Substitutions in a minibinder against a Streptosporangiaceae amino acid-binding protein

The target is an amino acid-binding protein from Streptosporangiaceae, or possibly one domain of it: MGLYAVTVIGRDGPGAVAEITRAVSGGGVVGDSSMSLLSGHLAMTLVVSAGQSGDLLSESLTRGIPGLAVTVTDLTPPPVISPAAAGTRDAAPSSSPASAEITDTDPTGISYALTLHGPSGSDALPATTGLLAEAGCAVTSMTTRVAGNLFVLVADVELPAQADVASLMRAMAAALDGYRIAFRPADPAVM

The starting binder is: GKEDLEEKFEEVMDEFMEAFRANDDNYIDKVKEKIEELAEEIKEDDDLDDDIEEAIDKLLDFVKSGADNGIDLYIMLVQVYDKIFN

This is the structural model for those sequences.
């Protein structure tokens, strides 16, 4: 078992986040992740525990997510030593501070805030992103964390004006039994 | 009752995410005060397990530190909730 940082960069498109999360979850167990958009391009980093080598994982993901740039970095070898003795490398995992990126939300979509939590070790991540994609939603930012047996997902989502929110919420509740889900408009004035 | 505390905790978890996503510093501060009050109420319980007390102390330290990583605070809230009510 190796621990890897998987970085995916490229043009965002319908279902891209869902395809990334599905492909990465098929290659290993996904832990922490972060995703943001900048000028129509997505940047996503996922921590993955996988039994295959980093090179094989990279080849598998590149093949599974065509059209996006995938980079796999091995996180296992550098044990963290006291900084006083060995503070030479900046191999910090990149949790981009993208969560503070409240750039102008284009008013053509309705912004929703999604929060969910529940048991770790399931397919909640690809299930959630898959349902969002099926409903025509665009994920504009997403952060996941795994802490022991707890999985947390926080996402900003844009819905088309004609989206059937009630149907999406019912689908999420049915698919994510055992999870607490909050899905609400992010800007009350747009409601 | 323990069920009353559970509902208060669930409301605080929801309110915190609402405040954090609104990026409203005054609202965030008010919810942090509610978290502190709820945590202090729980610590008054005579039979608090050491593991739960440690988790609450970490939560209180994080809230009081002024750290502005809202997702990390939310994770700590959920972890404390699970330890107490699970």

Every structure and every effect on binding described here comes from computation rather than experiment.

1. How does the starting binder, the first reference, respond to E18->F, R21->N, Y74->H and I75->K? The combination is expected to reduce affinity and is set aside. In the reference, binder E18 pairs with target R184, R21 hydrogen-bonds to the backbone of target A155, Y74 hydrogen-bonds to target H117, and I75 rests against target R145 and V152. The mutant cannot be placed reliably, so which interactions fail is unknown.

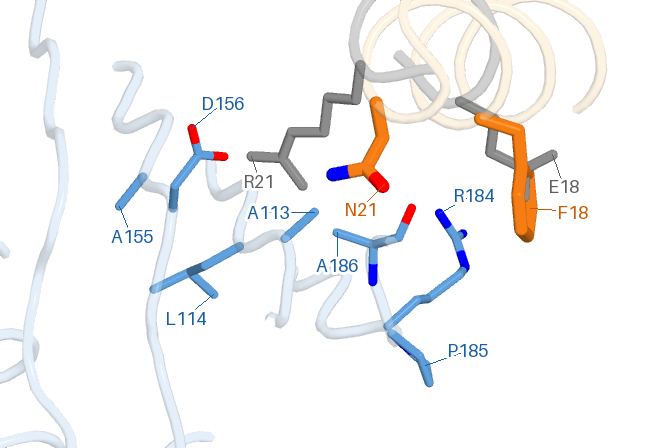
R21->N and E18->F overlaid on the reference pose, with old side chains gray, new ones orange and target residues, including A113, A155 and R184, blue. These views use one predicted model apiece and draw its polar contacts as dashes; the text goes by what most predictions agree on, which may be fewer bonds.

2. What follows from I75->V with D82->Q? The modelled interface improves, and this mutant becomes the reference. Valine keeps the contacts with target R145 and V152, while neither residue at binder position 82 has a steady partner. The binder shifts, bringing its M17 against target R180 and I181 and its A22 against target S141, while its E10 and D14 lose salt bridges to target R180 and R184, respectively. Neither substitution can be credited alone.

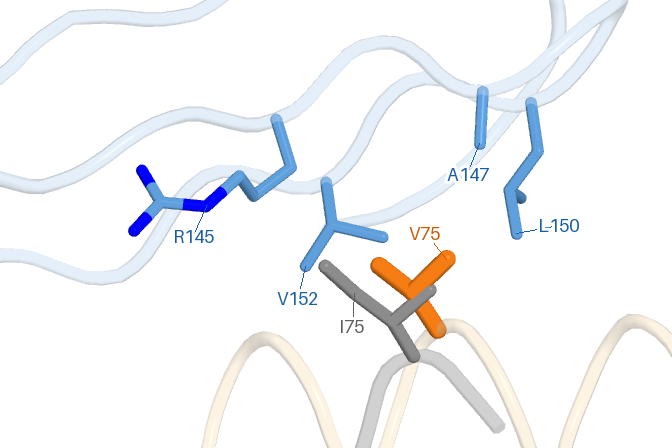
I75->V beside target R145, A147, L150 and V152.

3. What do F20->Y, D72->K and V75->I do together? They are predicted to be severely damaging, so the reference stays. There, binder F20 lies against target T115 and V154, D72 pairs with target R145, and V75 touches target R145 and V152. The mutant's placement is uncertain. Lysine facing arginine may cause repulsion, though the other substitutions could contribute.

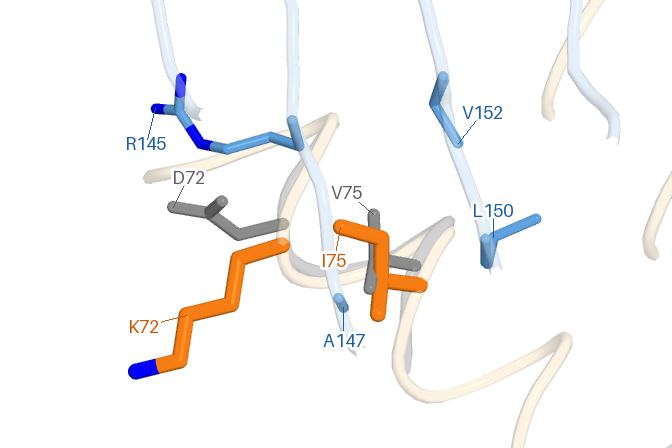
V75->I and D72->K overlaid on the reference pose near target R145 and V152.

4. How does D14->Q fare alone? It is expected to reduce affinity sharply and is dropped. Binder D14 forms a salt bridge with target R180, which neutral glutamine cannot reproduce. No dependable pose emerges for the mutant, but the result suggests that negative charge matters here.

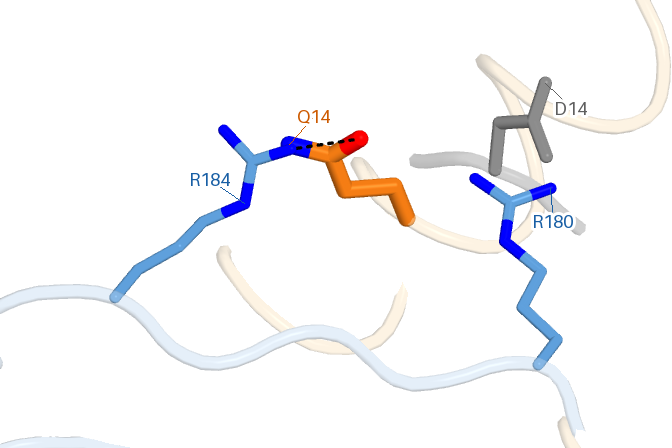
D14->Q with target R180 and R184.

5. What happens with R21->D and D72->K? The modelled interface deteriorates greatly, and the reference stands. Binder R21 pairs with target D156 in the reference, and binder D72 with target R145. Both reversals would bring like charges together, a plausible explanation, although the mutant has no trustworthy pose to confirm it.

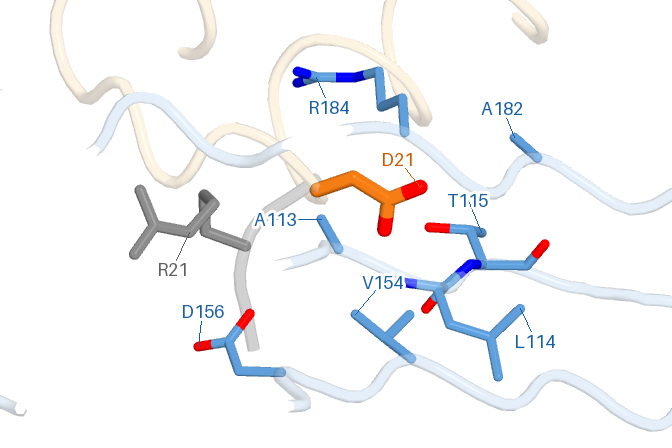
R21->D overlaid on the reference pose near target A113, V154 and D156.

6. What is the effect of E10->D, M17->Y and A19->I? The set is predicted to be advantageous and gives a new reference. Binder D10 gains a salt bridge to target R180. Binder Y17 keeps methionine's contacts with target T115 and A182, reaches target R184 and hydrogen-bonds to R180, while binder I19 has no steady partner. The pose also shifts, separating binder R21 from target D156 and bringing binder M13 against target R180, so the gain may have several sources.

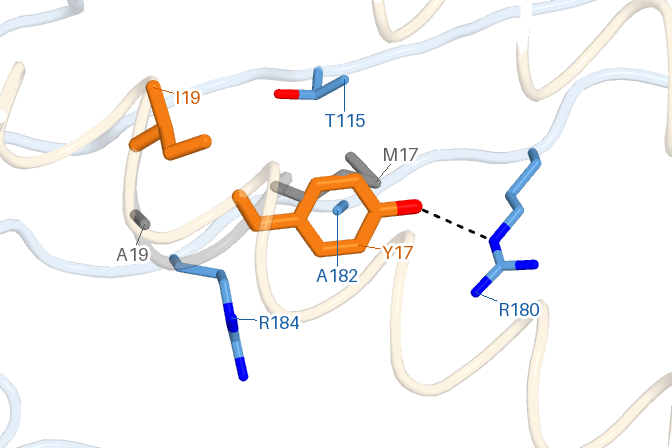
M17->Y and A19->I near target T115, R180, A182 and R184, with the old binder overlaid on the new pose.

7. What does N23->K do in the loop after the binder's first helix? It is expected to enhance affinity and is carried forward. Asparagine makes no lasting contact, whereas the longer, positively charged lysine forms a salt bridge with target D156. That pairing probably explains the gain.

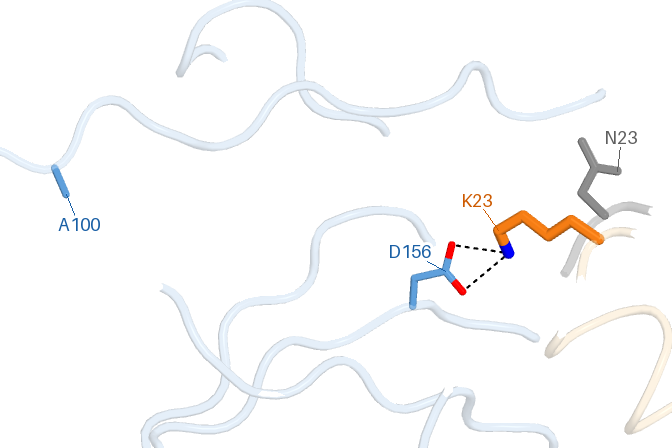
N23->K with target A100 and D156.

8. How do G70->A, I71->V and Q79->A in the fourth helix compare with the reference? They are predicted to be damaging and are not kept. Binder I71 spans target T143, R145, V152 and V154, but the shorter valine retains only V154. Binder positions 70 and 79 have little or no target contact either way, making lost packing at 71 a likely but unproven cause.

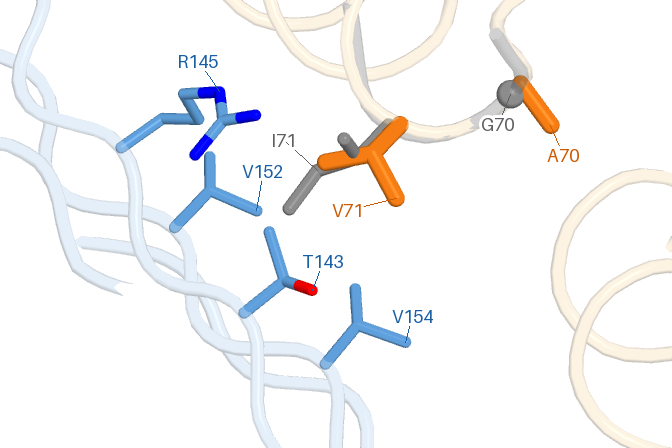
I71->V and G70->A near target T143, R145, V152 and V154.

9. What comes of L5->I, D68->T, I71->V and Y74->F? The modelled interface deteriorates markedly, leaving the reference unchanged. Binder V71 only grazes the target, and F74 keeps the ring contacts but lacks the hydroxyl that bonds to target H117. Binder D14 also loses its salt bridge to target R180. Binder positions 5 and 68 make no steady contact before or after.

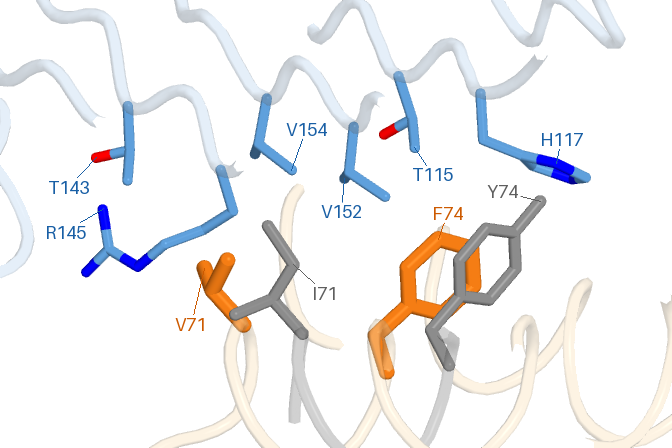
Y74->F and I71->V with target T115, H117, T143 and V154.

10. How does a mutant with R21->H, F62->I, I71->V and Q82->H fare? These substitutions are expected to reduce affinity greatly and are discarded. Binder H21 loses arginine's contacts with target P185 and P188 and its hydrogen bond to the A186 backbone, while binder V71 gives up target R145 and V152. Binder Y17 and K23 also lose their polar links to target R180 and D156. Binder positions 62 and 82 make little or no contact.

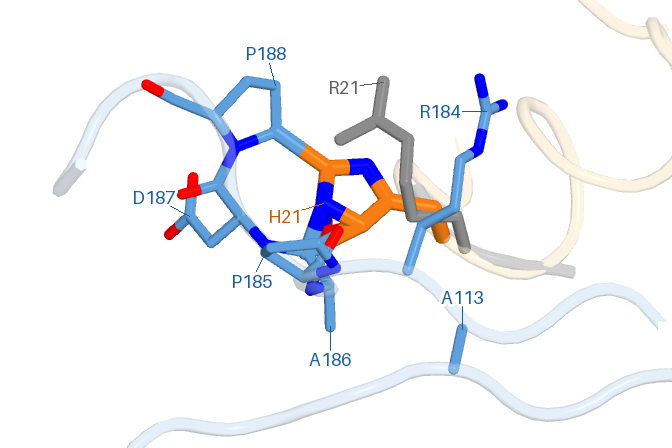
R21->H beside target A113, P185, A186 and P188.

11. What happens when Y17->M restores the starting residue? The reversal is predicted to be highly damaging, so tyrosine stays. Methionine still touches target T115 and A182 but loses the contact with R184 and the hydrogen bond to R180. Tyrosine's broad ring and polar tip appear to suit these target arginines better.

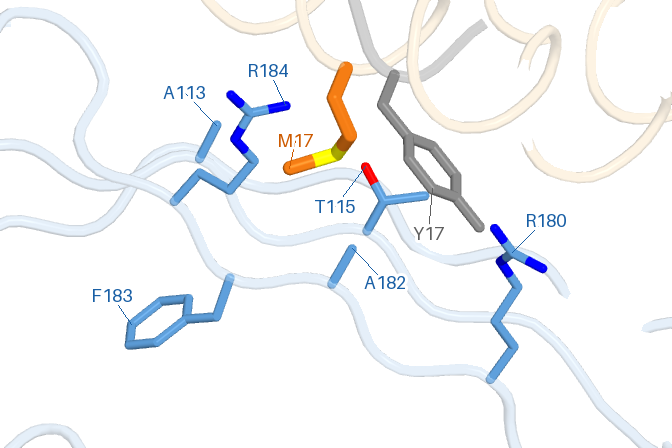
Y17->M with target T115, R180, A182 and R184.

12. What do D25->L and V78->L bring? The modelled interface deteriorates steeply, and the pair is set aside. Binder L78 touches target H117 and L150 just as valine does, and binder position 25 has no steady partner. Elsewhere, binder D14 loses its salt bridge to target R184 and binder Y74 its packing against target H117. The local contacts do not explain so large an effect.

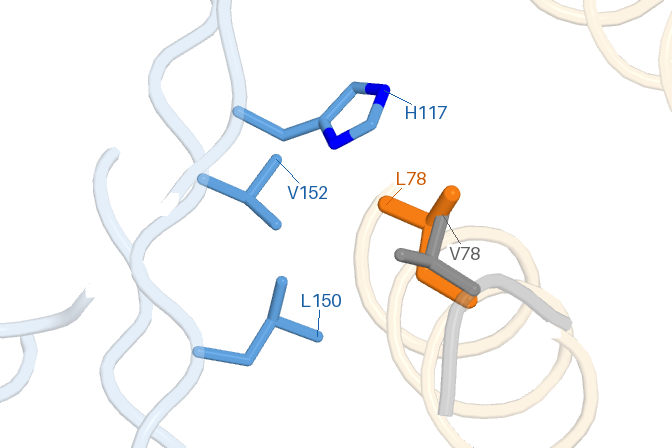
V78->L beside target H117, L150 and V152.

13. What results from M13->I, D14->E, V78->L and Y81->E? Together they are expected to enhance affinity, and the mutant becomes the reference. Binder I13 and L78 keep their predecessors' partners, E14 pairs with target R184 but no longer R180, and binder position 81 remains without steady contact. Binder Q82 gains a hydrogen bond to target N149, which may help, but no substitution is isolated. Leucine at 78 evidently fits in this combination.

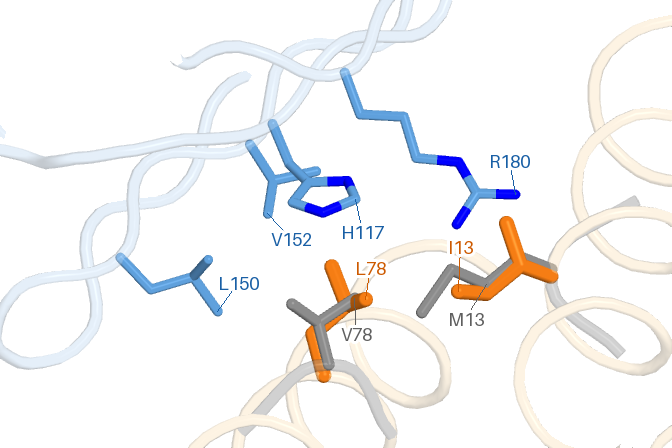
V78->L and M13->I with target H117, L150 and R180.

14. How do Y17->F, L78->K and Q79->M affect the design? They are predicted to be strongly damaging and are dropped. The mutant's position on the target is unresolved. Phenylalanine cannot make tyrosine's hydrogen bond to target R180, and lysine would put a charge beside target H117 and the nonpolar L150, so either could be responsible. Binder Q79 only brushes the target in the reference.

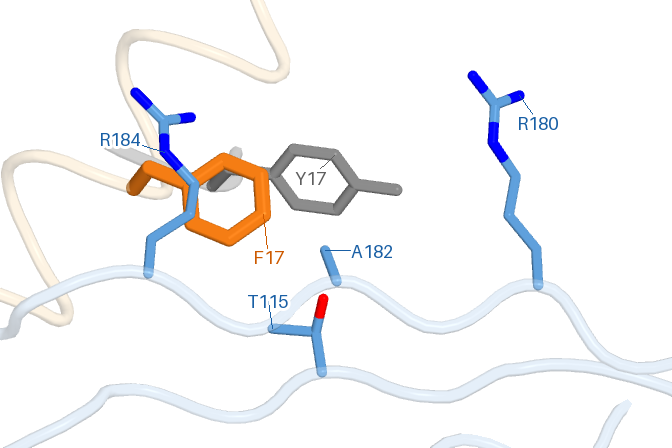
Y17->F near target T115, R180, A182 and R184.

15. What does Y74->Q do by itself? It is expected to reduce affinity substantially, so the reference holds. Binder Y74 lies against target T115 and V152 and hydrogen-bonds to H117, whereas glutamine merely skims H117 and V152. A polar group without the ring seems insufficient, even though binder E14 gains a salt bridge to target R180.

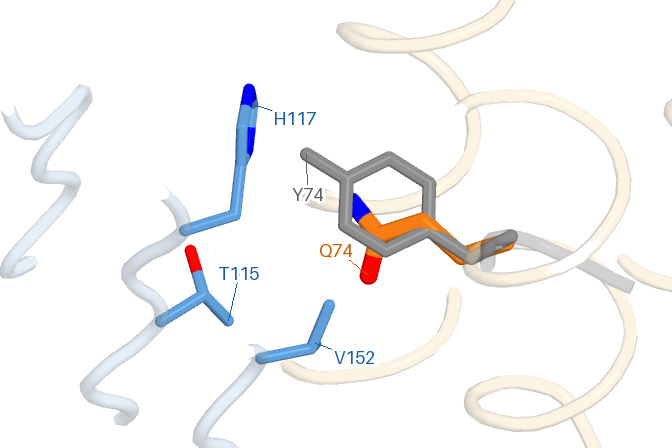
Y74->Q with target T115, H117 and V152.

16. What about D24->S with Y74->F? The modelled interface deteriorates, and neither is kept. Binder F74 touches target T115, H117 and V152 but loses the hydrogen bond to H117. Binder position 24 has no steady partner, so the missing hydroxyl is the likelier cause.

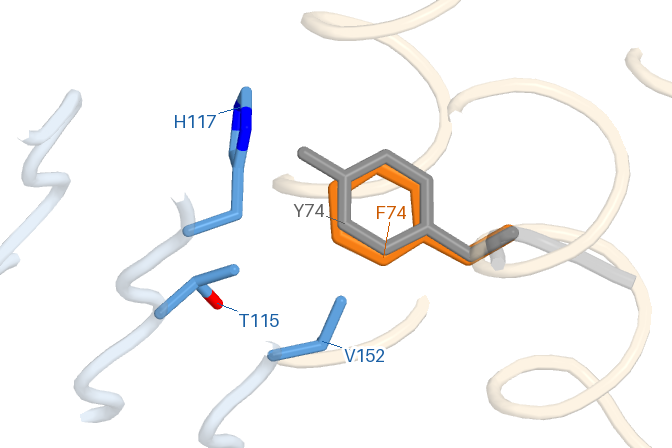
Y74->F beside target T115, H117 and V152.

17. Where do I13->V, Y74->L and L78->V lead? The combination is predicted to be very damaging and is not adopted. Both valines keep the existing partners, but binder L74 scarcely reaches target T115 and V152 and cannot reproduce the hydrogen bond to H117. Binder R21 and Q82 also lose their hydrogen bonds to target A186 and N149. Losing tyrosine plausibly contributes, as in mutant 15.

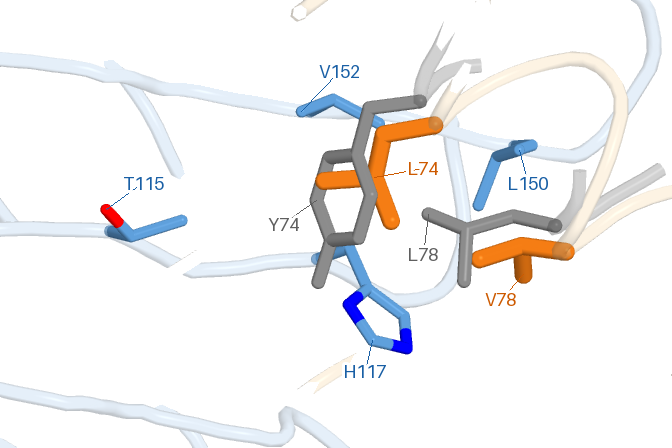
L78->V and Y74->L with target T115, H117, L150 and V152.

The best design overall is mutant 13, whose modelled interface improves greatly on the starting binder's: GKEDLEEKFDEVIEEFYEIFRAKDDNYIDKVKEKIEELAEEIKEDDDLDDDIEEAIDKLLDFVKSGADNGIDLYVMLLQVEQKIFN

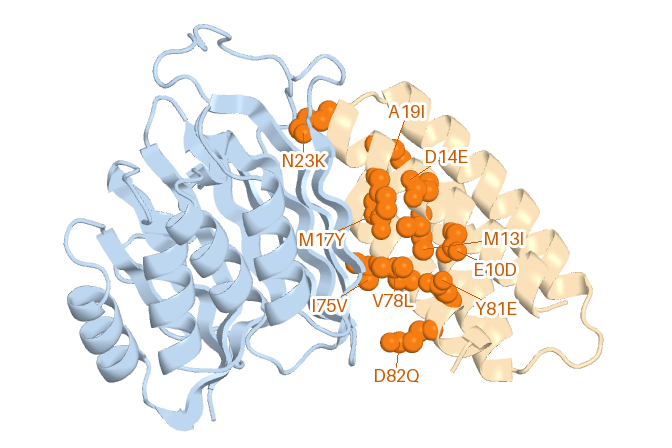
The final complex, with the target pale blue, the binder pale orange and side chains that differ from the start as orange spheres.

The predictions favor a binder whose first and fourth helices cover the target's strands, with tyrosines at binder positions 17 and 74. Each combines ring packing with a hydrogen bond, to target R180 and H117 respectively, and single substitutions support both. Nonpolar side chains at binder positions 13, 20, 71, 75 and 78 complete the packing, with isoleucine apparently preferable to valine at 71.

The predictions also favor complementary charges: acidic residues at binder positions 10, 14 and 18 facing target R180 and R184, aspartate at 72 facing target R145, and lysine at 23 facing target D156. Binder R21 and Q82 add hydrogen bonds to target loops. Changes to avoid are replacing either tyrosine and neutralizing position 14, along with, on the weaker evidence of combined substitutions, shortening I71, replacing R21, or putting lysine at 72, 75 or 78.